Scientist: The target is a thioredoxin family protein from Peribacillus. Where does this 88-residue minibinder sit on it?

Target: MSIHSFSLEQLQQNILDNEIYGIYIYTPICGTCQVASKMLTVVESMLHELKVERIDLNFLPDLANHYKIESVPCFLLFENGTLKERIYAFQSVPDLYTKLNR

Starting binder: DNMNALEKFLLNIRQLDEAGLSKKEMRRRFMAFQVALKLGISENDPALQKALDGDTSGASEDIKIYAVLGDQMFDFVLNRYRKEKAAQ

Co-folded model of the target and the binder:
């Protein structure tokens, strides 16, 4: 199973196909990305069917330019095709829940 | 399966509360289950149990991280439960 097969076009289609959609952007050498990913997992378990795609930026560098991603970890939340949240600071479970609960 | 995920956690807390468990007992039961589930380990895992008692000396980084996050999750869910219970 290839985990590196996602294209920007596929992500954009997923954004359009889902009322609420999330993209979590990371790199393997990012020291804080593991904690952020686990915090996101906890918050996902408390939300109604939020679909999240986790993207290794090394395999889709055009994503950074397209969405103007300045650092990792980064989470982008889309609602009805529109970017609603851009998150670089993963401060706590309650804070993240509040930002993602739409 | 169609239940809002937060609603599932509120139901779990309600069941523990109705069983007469103290806040401390509820926290331990809730965290043991949630952390074990997210890690794919036993609720009775010795390193997890020690971490829930405040001793992380034998715990993996994943256990240490999820113990902190699970504590935040428990406080959030319990607070929400108590507000909803009071409002009826």
């Amino acid at each position: 199973m290839s985990i590196h097969s996602f294209s920007l076009e596929q992500l954009q289609q997923n954004i359009l196909d889902n009322e609420i959609y999330g993209i979590y952007i990371y790199t393997p050498i990012c020291g804080t990305c593991q904690v952020a990913s686990k915090m996101l997992t906890v918050v996902e378990s408390m939300l109604h069917e939020l679909k999240v795609e986790r993207i290794d930026l090394n395999f889709l560098p055009d994503l950074a330019n397209h969405y103007k991603i300045e650092s990792v970890p980064c989470f982008l939340l889309f609602e009805n095709g529109t970017l609603k949240e851009r998150i670089y600071a993963f401060q706590s479970v309650p804070d993240l829940y509040t930002k993602l609960n739409r | 399966d169609n239940m809002n995920a937060l609603e599932k956690f509120l139901l779990n807390i309600r069941q523990l509360d109705e069983a007469g468990l103290s806040k401390k007992e509820m926290r331990r039961r809730f965290m043991a289950f949630q952390v074990a589930l997210k890690l794919g380990i036993s609720e009775n895992d010795p390193a997890l149990q020690k971490a829930l008692d405040g001793d992380t000396s034998g715990a993996s980084e994943d256990i240490k991280i999820y113990a902190v996050l699970g504590d935040q999750m428990f406080d959030f869910v319990l607070n929400r439960y108590r507000k909803e219970k009071a409002a009826q």

Colleague: On a largely hydrophobic patch formed by two target helices and their neighboring loops, spanning Val35 to His48 and Gln91 to Tyr97. The structures and binding effects are all computed, so they are plausible estimates rather than measurements. Each round mutates the parent, the best binder so far.

Scientist: What happens with asparagine 4 to serine and aspartate 62 to serine?

Colleague: The calculation strongly disfavors the pair. Binder Asn4 only grazes the target, while Asp62 forms a salt bridge with target Lys38. The variant has no reliable placement, perhaps because that charge pairing is gone.

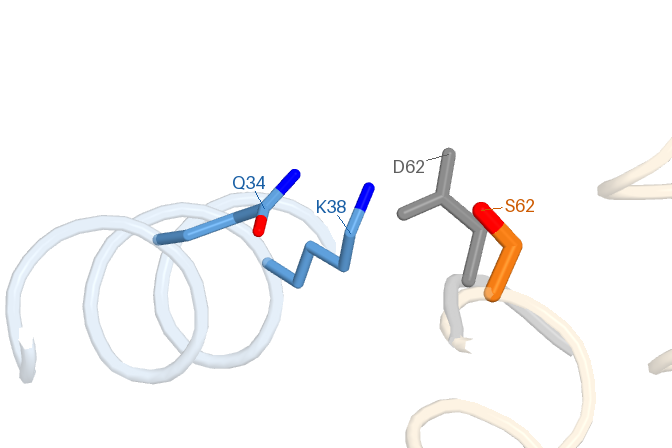
Aspartate 62 to serine, with the old side chain gray, the new one orange, and target Gln34 and Lys38 blue. Dashes in these pictures mark polar contacts in a single prediction; the text goes by what most predictions agree on, which may be fewer bonds.

Scientist: And threonine 56 to serine with leucine 69 to phenylalanine?

Colleague: Predicted binding is improved, and this becomes the parent. In the binder's fourth helix, Phe69 keeps leucine's contacts with target Lys38, Met39 and Val93 and adds Val35. The ring may fill this patch better. Loop position 56 makes no lasting contact either way, but the two effects aren't separated.

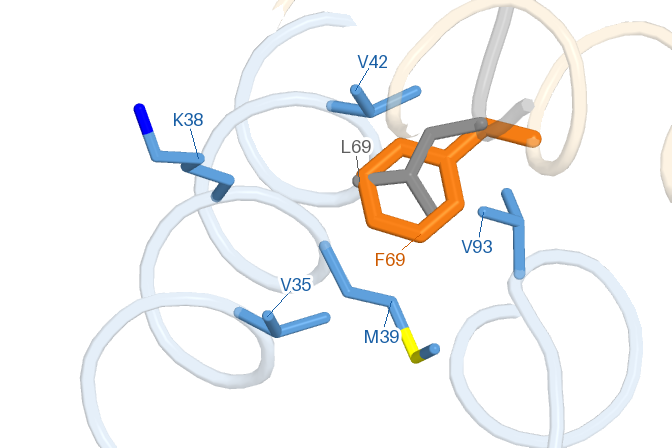
Leucine 69 to phenylalanine, among target Val35, Lys38, Met39 and Val93.

Scientist: What about asparagine 4 to leucine and lysine 38 to methionine?

Colleague: Together they are predicted to strengthen binding, and both join the parent. Loop residue 4, previously against only target His48, now also reaches Met46 and Leu47. Binder Met38, in the second helix, keeps target Val42 and adds Thr41. Nonpolar side chains plausibly suit this greasy surface better than an amide and a charge.

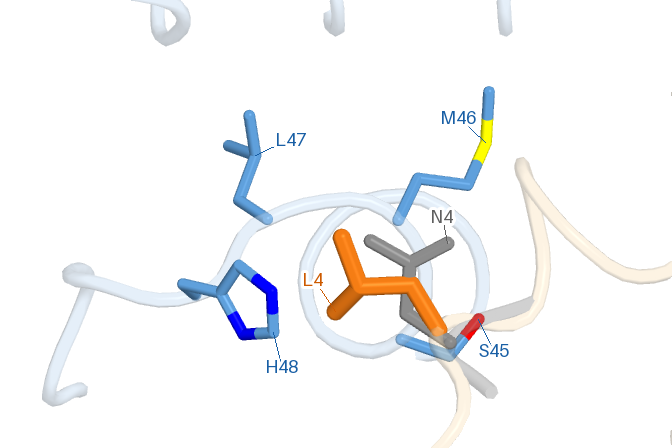
Asparagine 4 to leucine, beside target Met46, Leu47 and His48.

Scientist: Leucine 4 to phenylalanine, with glutamate 7 to alanine?

Colleague: Predicted binding is reduced, so the parent stays. Binder Phe4 keeps target His48 but loses Met46 and Leu47, suggesting a poorer fit for the ring. Position 7 loses its faint touch on target His48.

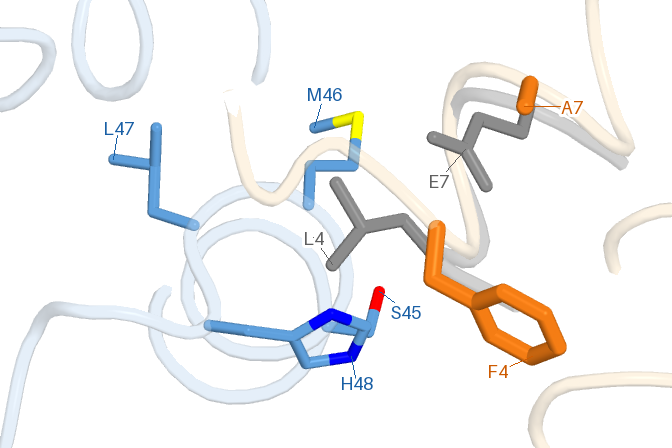
Leucine 4 to phenylalanine and glutamate 7 to alanine, near target Met46, Leu47 and His48.

Scientist: Leucine 4 to alanine, with phenylalanine 76 to arginine?

Colleague: These are predicted to weaken binding greatly. Binder Ala4 reaches only target His48. Binder Phe76 lies against target Pro94 and Tyr97, whereas arginine merely brushes Pro94 and Thr98. Both mutations appear to sacrifice hydrophobic packing.

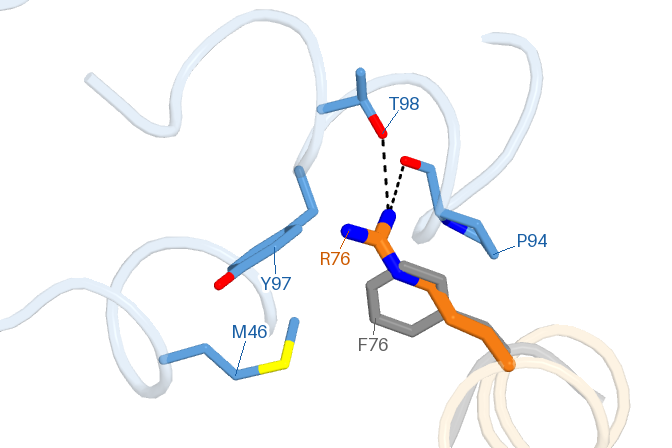
Phenylalanine 76 to arginine, near target Pro94, Tyr97 and Thr98.

Scientist: How do leucine 6 to phenylalanine and glutamate 7 to tyrosine fare?

Colleague: They are disfavored by the calculation. In the binder's first helix, Leu6 spans target Met46 and Tyr97, but phenylalanine keeps only Met46, so shape may matter more than size. Binder Tyr7 finds no stable partner.

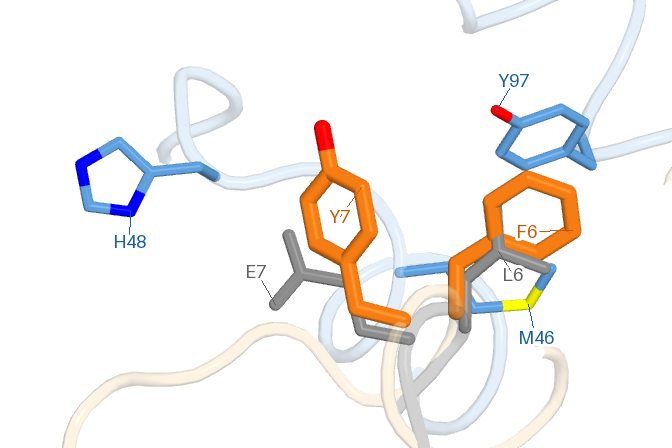
Leucine 6 to phenylalanine and glutamate 7 to tyrosine, near target Met46, His48 and Tyr97.

Scientist: Aspartate 62 to glycine, with methionine 73 to phenylalanine?

Colleague: Predicted binding is sharply reduced, and the binder's position becomes uncertain. Glycine cannot pair with target Lys38 and may loosen the helix. Binder Met73 nestles against target Val42, Met46 and Val93, where a rigid ring might not fit.

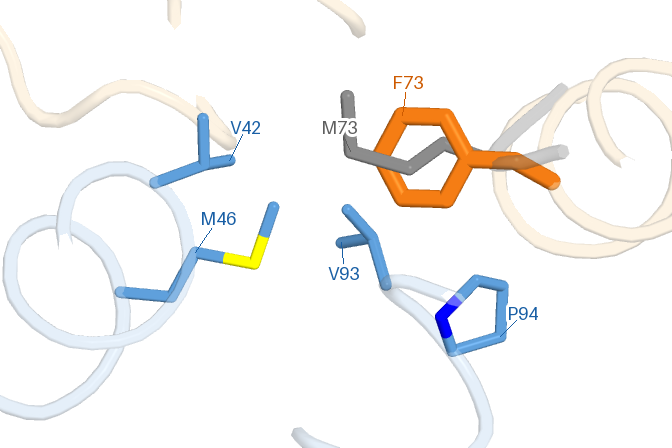
Methionine 73 to phenylalanine, with target Val42, Met46 and Val93.

Scientist: Aspartate 62 to alanine, with tyrosine 66 to aspartate?

Colleague: The calculation heavily disfavors this. The salt bridge to target Lys38 disappears. Binder Tyr66 rests on target Lys38 and Val42, while aspartate scarcely reaches Val42, so the relocated negative charge apparently replaces neither bridge nor ring.

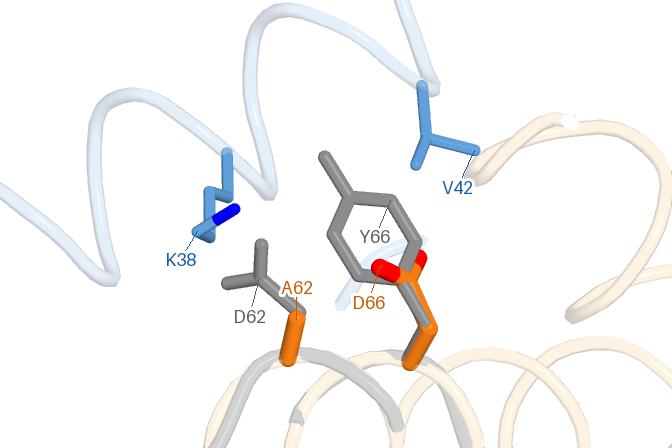
Tyrosine 66 to aspartate and aspartate 62 to alanine, near target Lys38 and Val42.

Scientist: What of aspartate 62 to serine and arginine 80 to phenylalanine?

Colleague: Binding is predicted to be much weaker. Binder Ser62 only skims target Lys38, and position 80 loses its marginal contact with target Tyr97. Every variant lacking Asp62 has fared badly, which implicates the salt bridge, though it is never removed by a lone mutation.

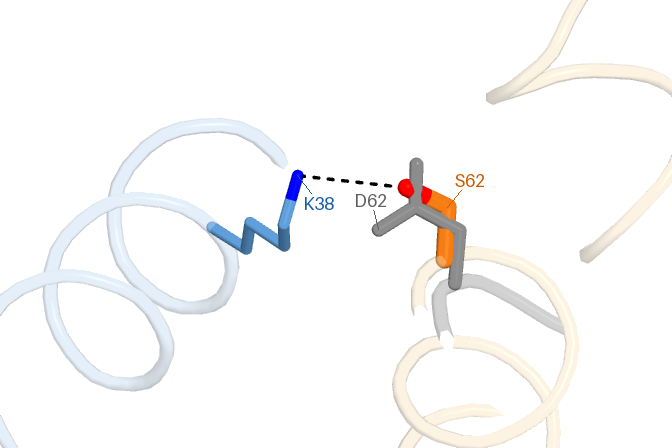
Aspartate 62 to serine, beside target Lys38.

Scientist: Tyrosine 66 to tryptophan, with phenylalanine 76 to valine?

Colleague: Predicted binding falls steeply, with no dependable complex to inspect. Tryptophan may crowd target Lys38 and Val42, or valine may be too short to cover target Pro94 and Tyr97.

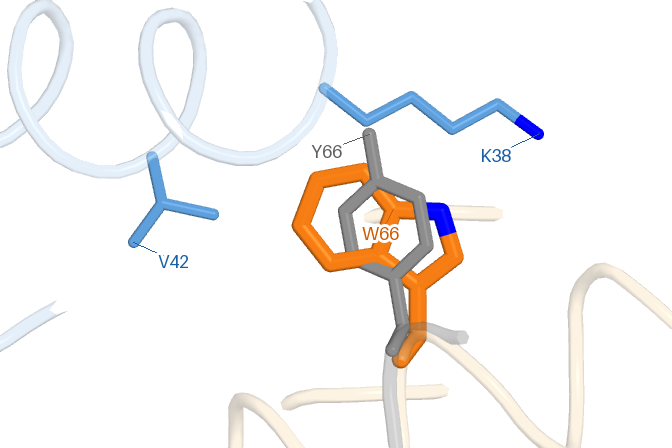
Tyrosine 66 to tryptophan, with target Lys38 and Val42.

Scientist: Methionine 38 to valine, with glutamine 72 to threonine?

Colleague: This is strongly disfavored by the calculation. Binder Val38 keeps target Val42 but loses Thr41. Binder Gln72 touches target Ser92 and hydrogen-bonds to the backbone of Val93. Threonine, probably too short for that bond, just grazes target Pro94.

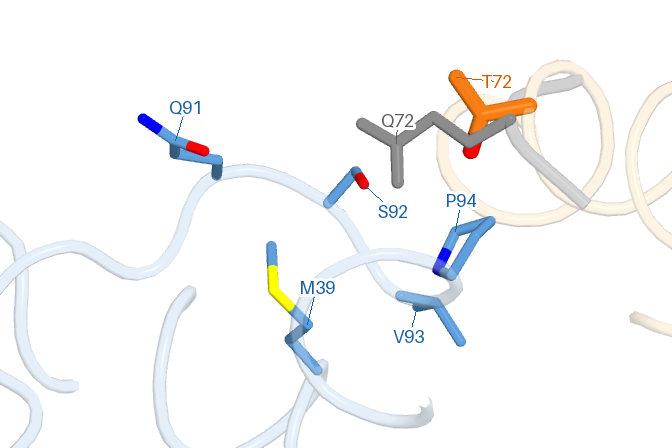
Glutamine 72 to threonine, near target Ser92, Val93 and Pro94.

Scientist: And glutamate 7 to isoleucine with isoleucine 65 to phenylalanine?

Colleague: Predicted binding is greatly reduced. Binder Phe65 meets target Val35 and Lys38 just as isoleucine does. Position 7 loses its slight touch on target His48, and binder Phe69 loses target Val42. These small changes don't readily explain the drop.

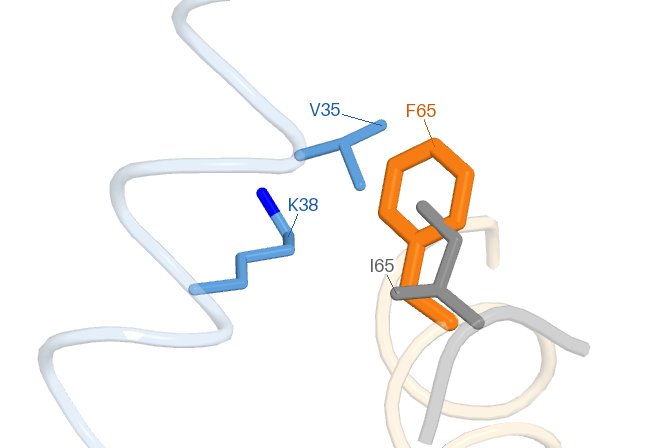
Isoleucine 65 to phenylalanine, beside target Val35 and Lys38.

Scientist: Alanine 5 to methionine, with glutamate 7 to arginine?

Colleague: The pair is predicted to weaken binding. Binder Met5 retains alanine's packing and backbone hydrogen bond with target Ser45, and Arg7 makes no lasting contact. However, binder Leu4 loses target Met46 and Leu47, and Leu6 loses target Tyr97, suggesting that this end of the binder shifts.

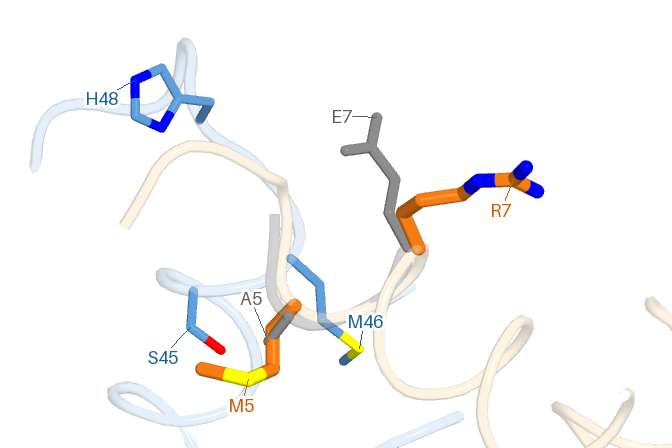
Alanine 5 to methionine and glutamate 7 to arginine, near target Ser45, Met46 and His48.

Scientist: Leucine 6 to phenylalanine, with tyrosine 66 to lysine?

Colleague: The calculation disfavors this severely and cannot place the binder with confidence. Phe6 has already accompanied a setback, and lysine would replace aromatic packing with a positive charge beside target Lys38, possibly repelling it.

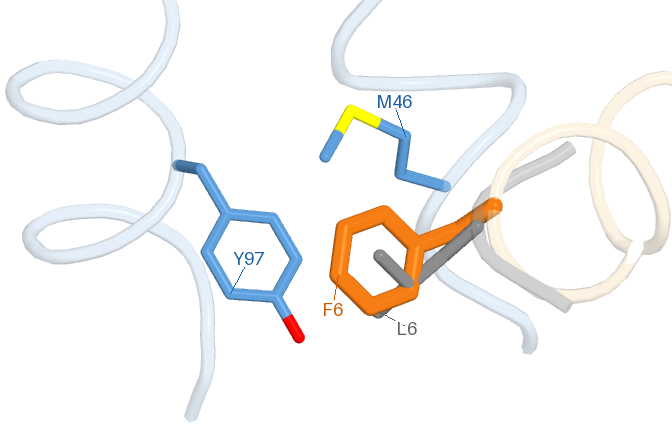
Leucine 6 to phenylalanine, overlaid on the parent's pose, with target Met46 and Tyr97.

Scientist: How about phenylalanine 9 to isoleucine and phenylalanine 69 to isoleucine?

Colleague: Predicted binding is much reduced. Binder position 9 nearly loses its contact with target Met46, and position 69 loses target Val35 and Val42. Binder Leu4 and Leu6 also shed contacts. A new hydrogen bond from binder Arg80 to target Tyr97 apparently cannot compensate.

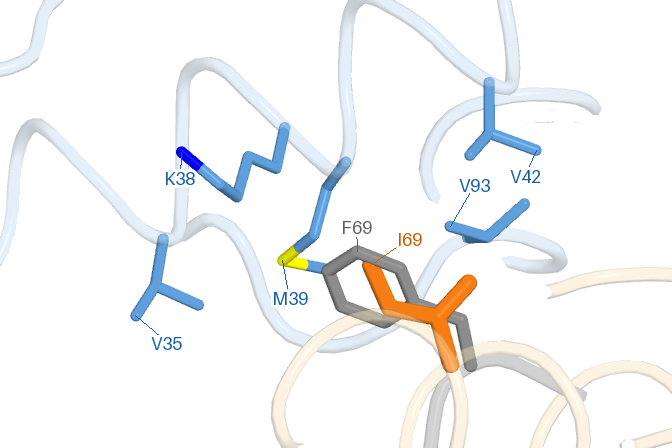
Phenylalanine 69 to isoleucine, among target Val35, Met39, Val42 and Val93.

Scientist: Phenylalanine 69 to leucine, with phenylalanine 76 to glutamine?

Colleague: They are predicted to weaken binding drastically, and no trustworthy pose emerges. Since the starting binder accommodates Leu69, suspicion falls on polar glutamine replacing the ring against target Pro94 and Tyr97.

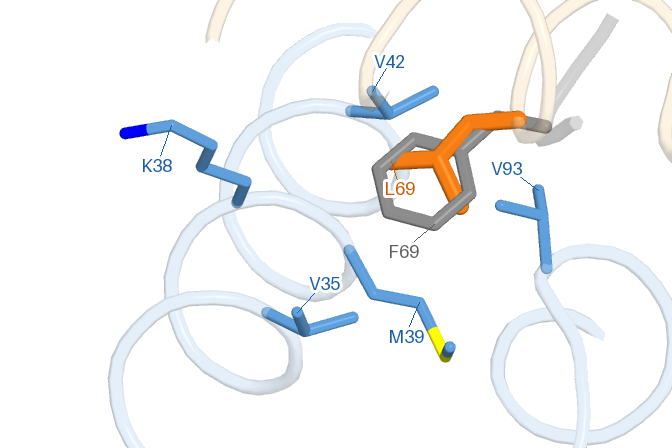
Phenylalanine 69 to leucine, with target Val35, Met39, Val42 and Val93.

Scientist: Leucine 4 to tyrosine, with glutamine 72 to isoleucine?

Colleague: The calculation strongly disfavors them. Binder Tyr4, like phenylalanine there, keeps only target His48. Binder Ile72 leans on target Pro94, but its side chain cannot hydrogen-bond to Val93, a likely cost.

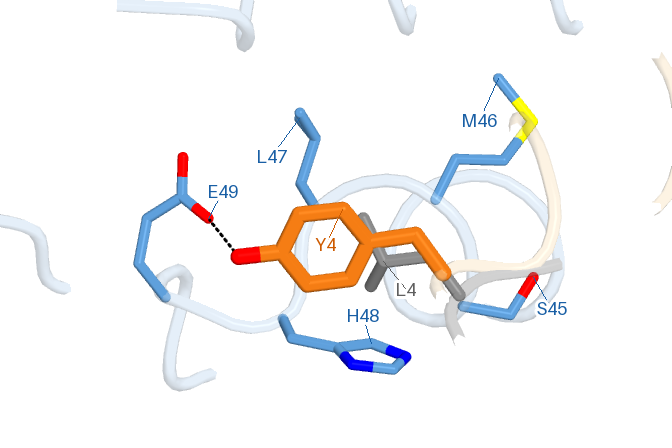
Leucine 4 to tyrosine, near target Met46, Leu47 and His48.

Scientist: Leucine 4 to asparagine, with phenylalanine 69 to leucine?

Colleague: Predicted binding is essentially unchanged, and the parent stays. Binder Asn4 loses target Leu47, and Leu69 loses target Val35 and Val42, perhaps offset by new packing from binder Ala5, Asp62 and Ile65. Both mutations restore starting residues, so the retained binder Met38 may account for much of the earlier gain, though Ser56 isn't excluded.

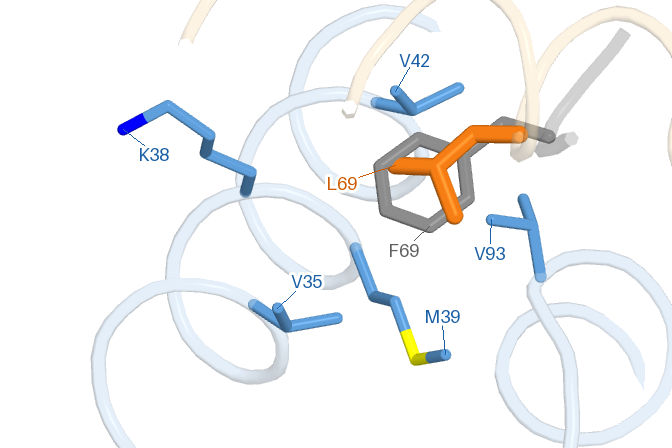
Phenylalanine 69 to leucine, among target Val35, Lys38, Met39 and Val42.

Scientist: Which design is best overall?

Colleague: The parent from round three, carrying asparagine 4 to leucine, lysine 38 to methionine, threonine 56 to serine and leucine 69 to phenylalanine. Its predicted binding is far better than the starting binder's, and its interface is confidently modelled.

Final binder: DNMLALEKFLLNIRQLDEAGLSKKEMRRRFMAFQVALMLGISENDPALQKALDGDSSGASEDIKIYAVFGDQMFDFVLNRYRKEKAAQ

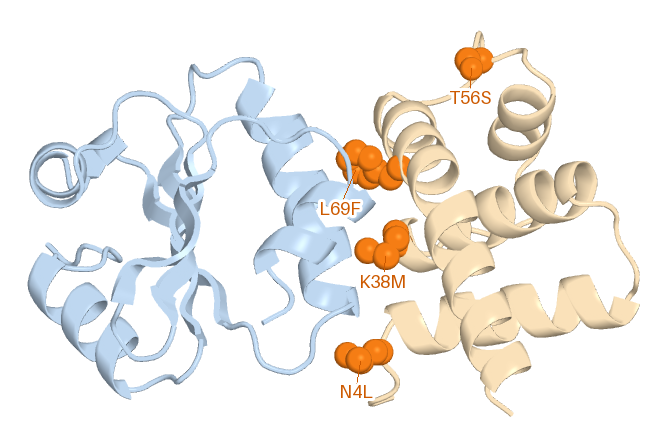
The final complex, with the target pale blue, the binder pale orange and the mutated side chains as orange spheres.

Scientist: So what does this target want from a binder?

Colleague: The predictions favor well-fitted hydrophobic packing with a few polar anchors. The binder's fourth helix carries most of the interface: Ile65, aromatic Tyr66, phenylalanine or leucine at 69, flexible Met73, and a ring at 76 against target Pro94 and Tyr97. Binder Asp62 supplies a negative charge for target Lys38, and Gln72 an amide for the backbone of target Val93. Elsewhere, the favored binder has a long nonpolar Met38 over target Thr41 and Val42, with Leu4, Leu6 and Phe9 around target Met46, although asparagine at 4 appears tolerable.

The calculations argue against removing the anchors, putting charged or amide side chains in place of the rings at 66 and 76, and introducing rings at 4, 6, 65 or 73. Because the mutations come in pairs, each of these preferences remains an inference.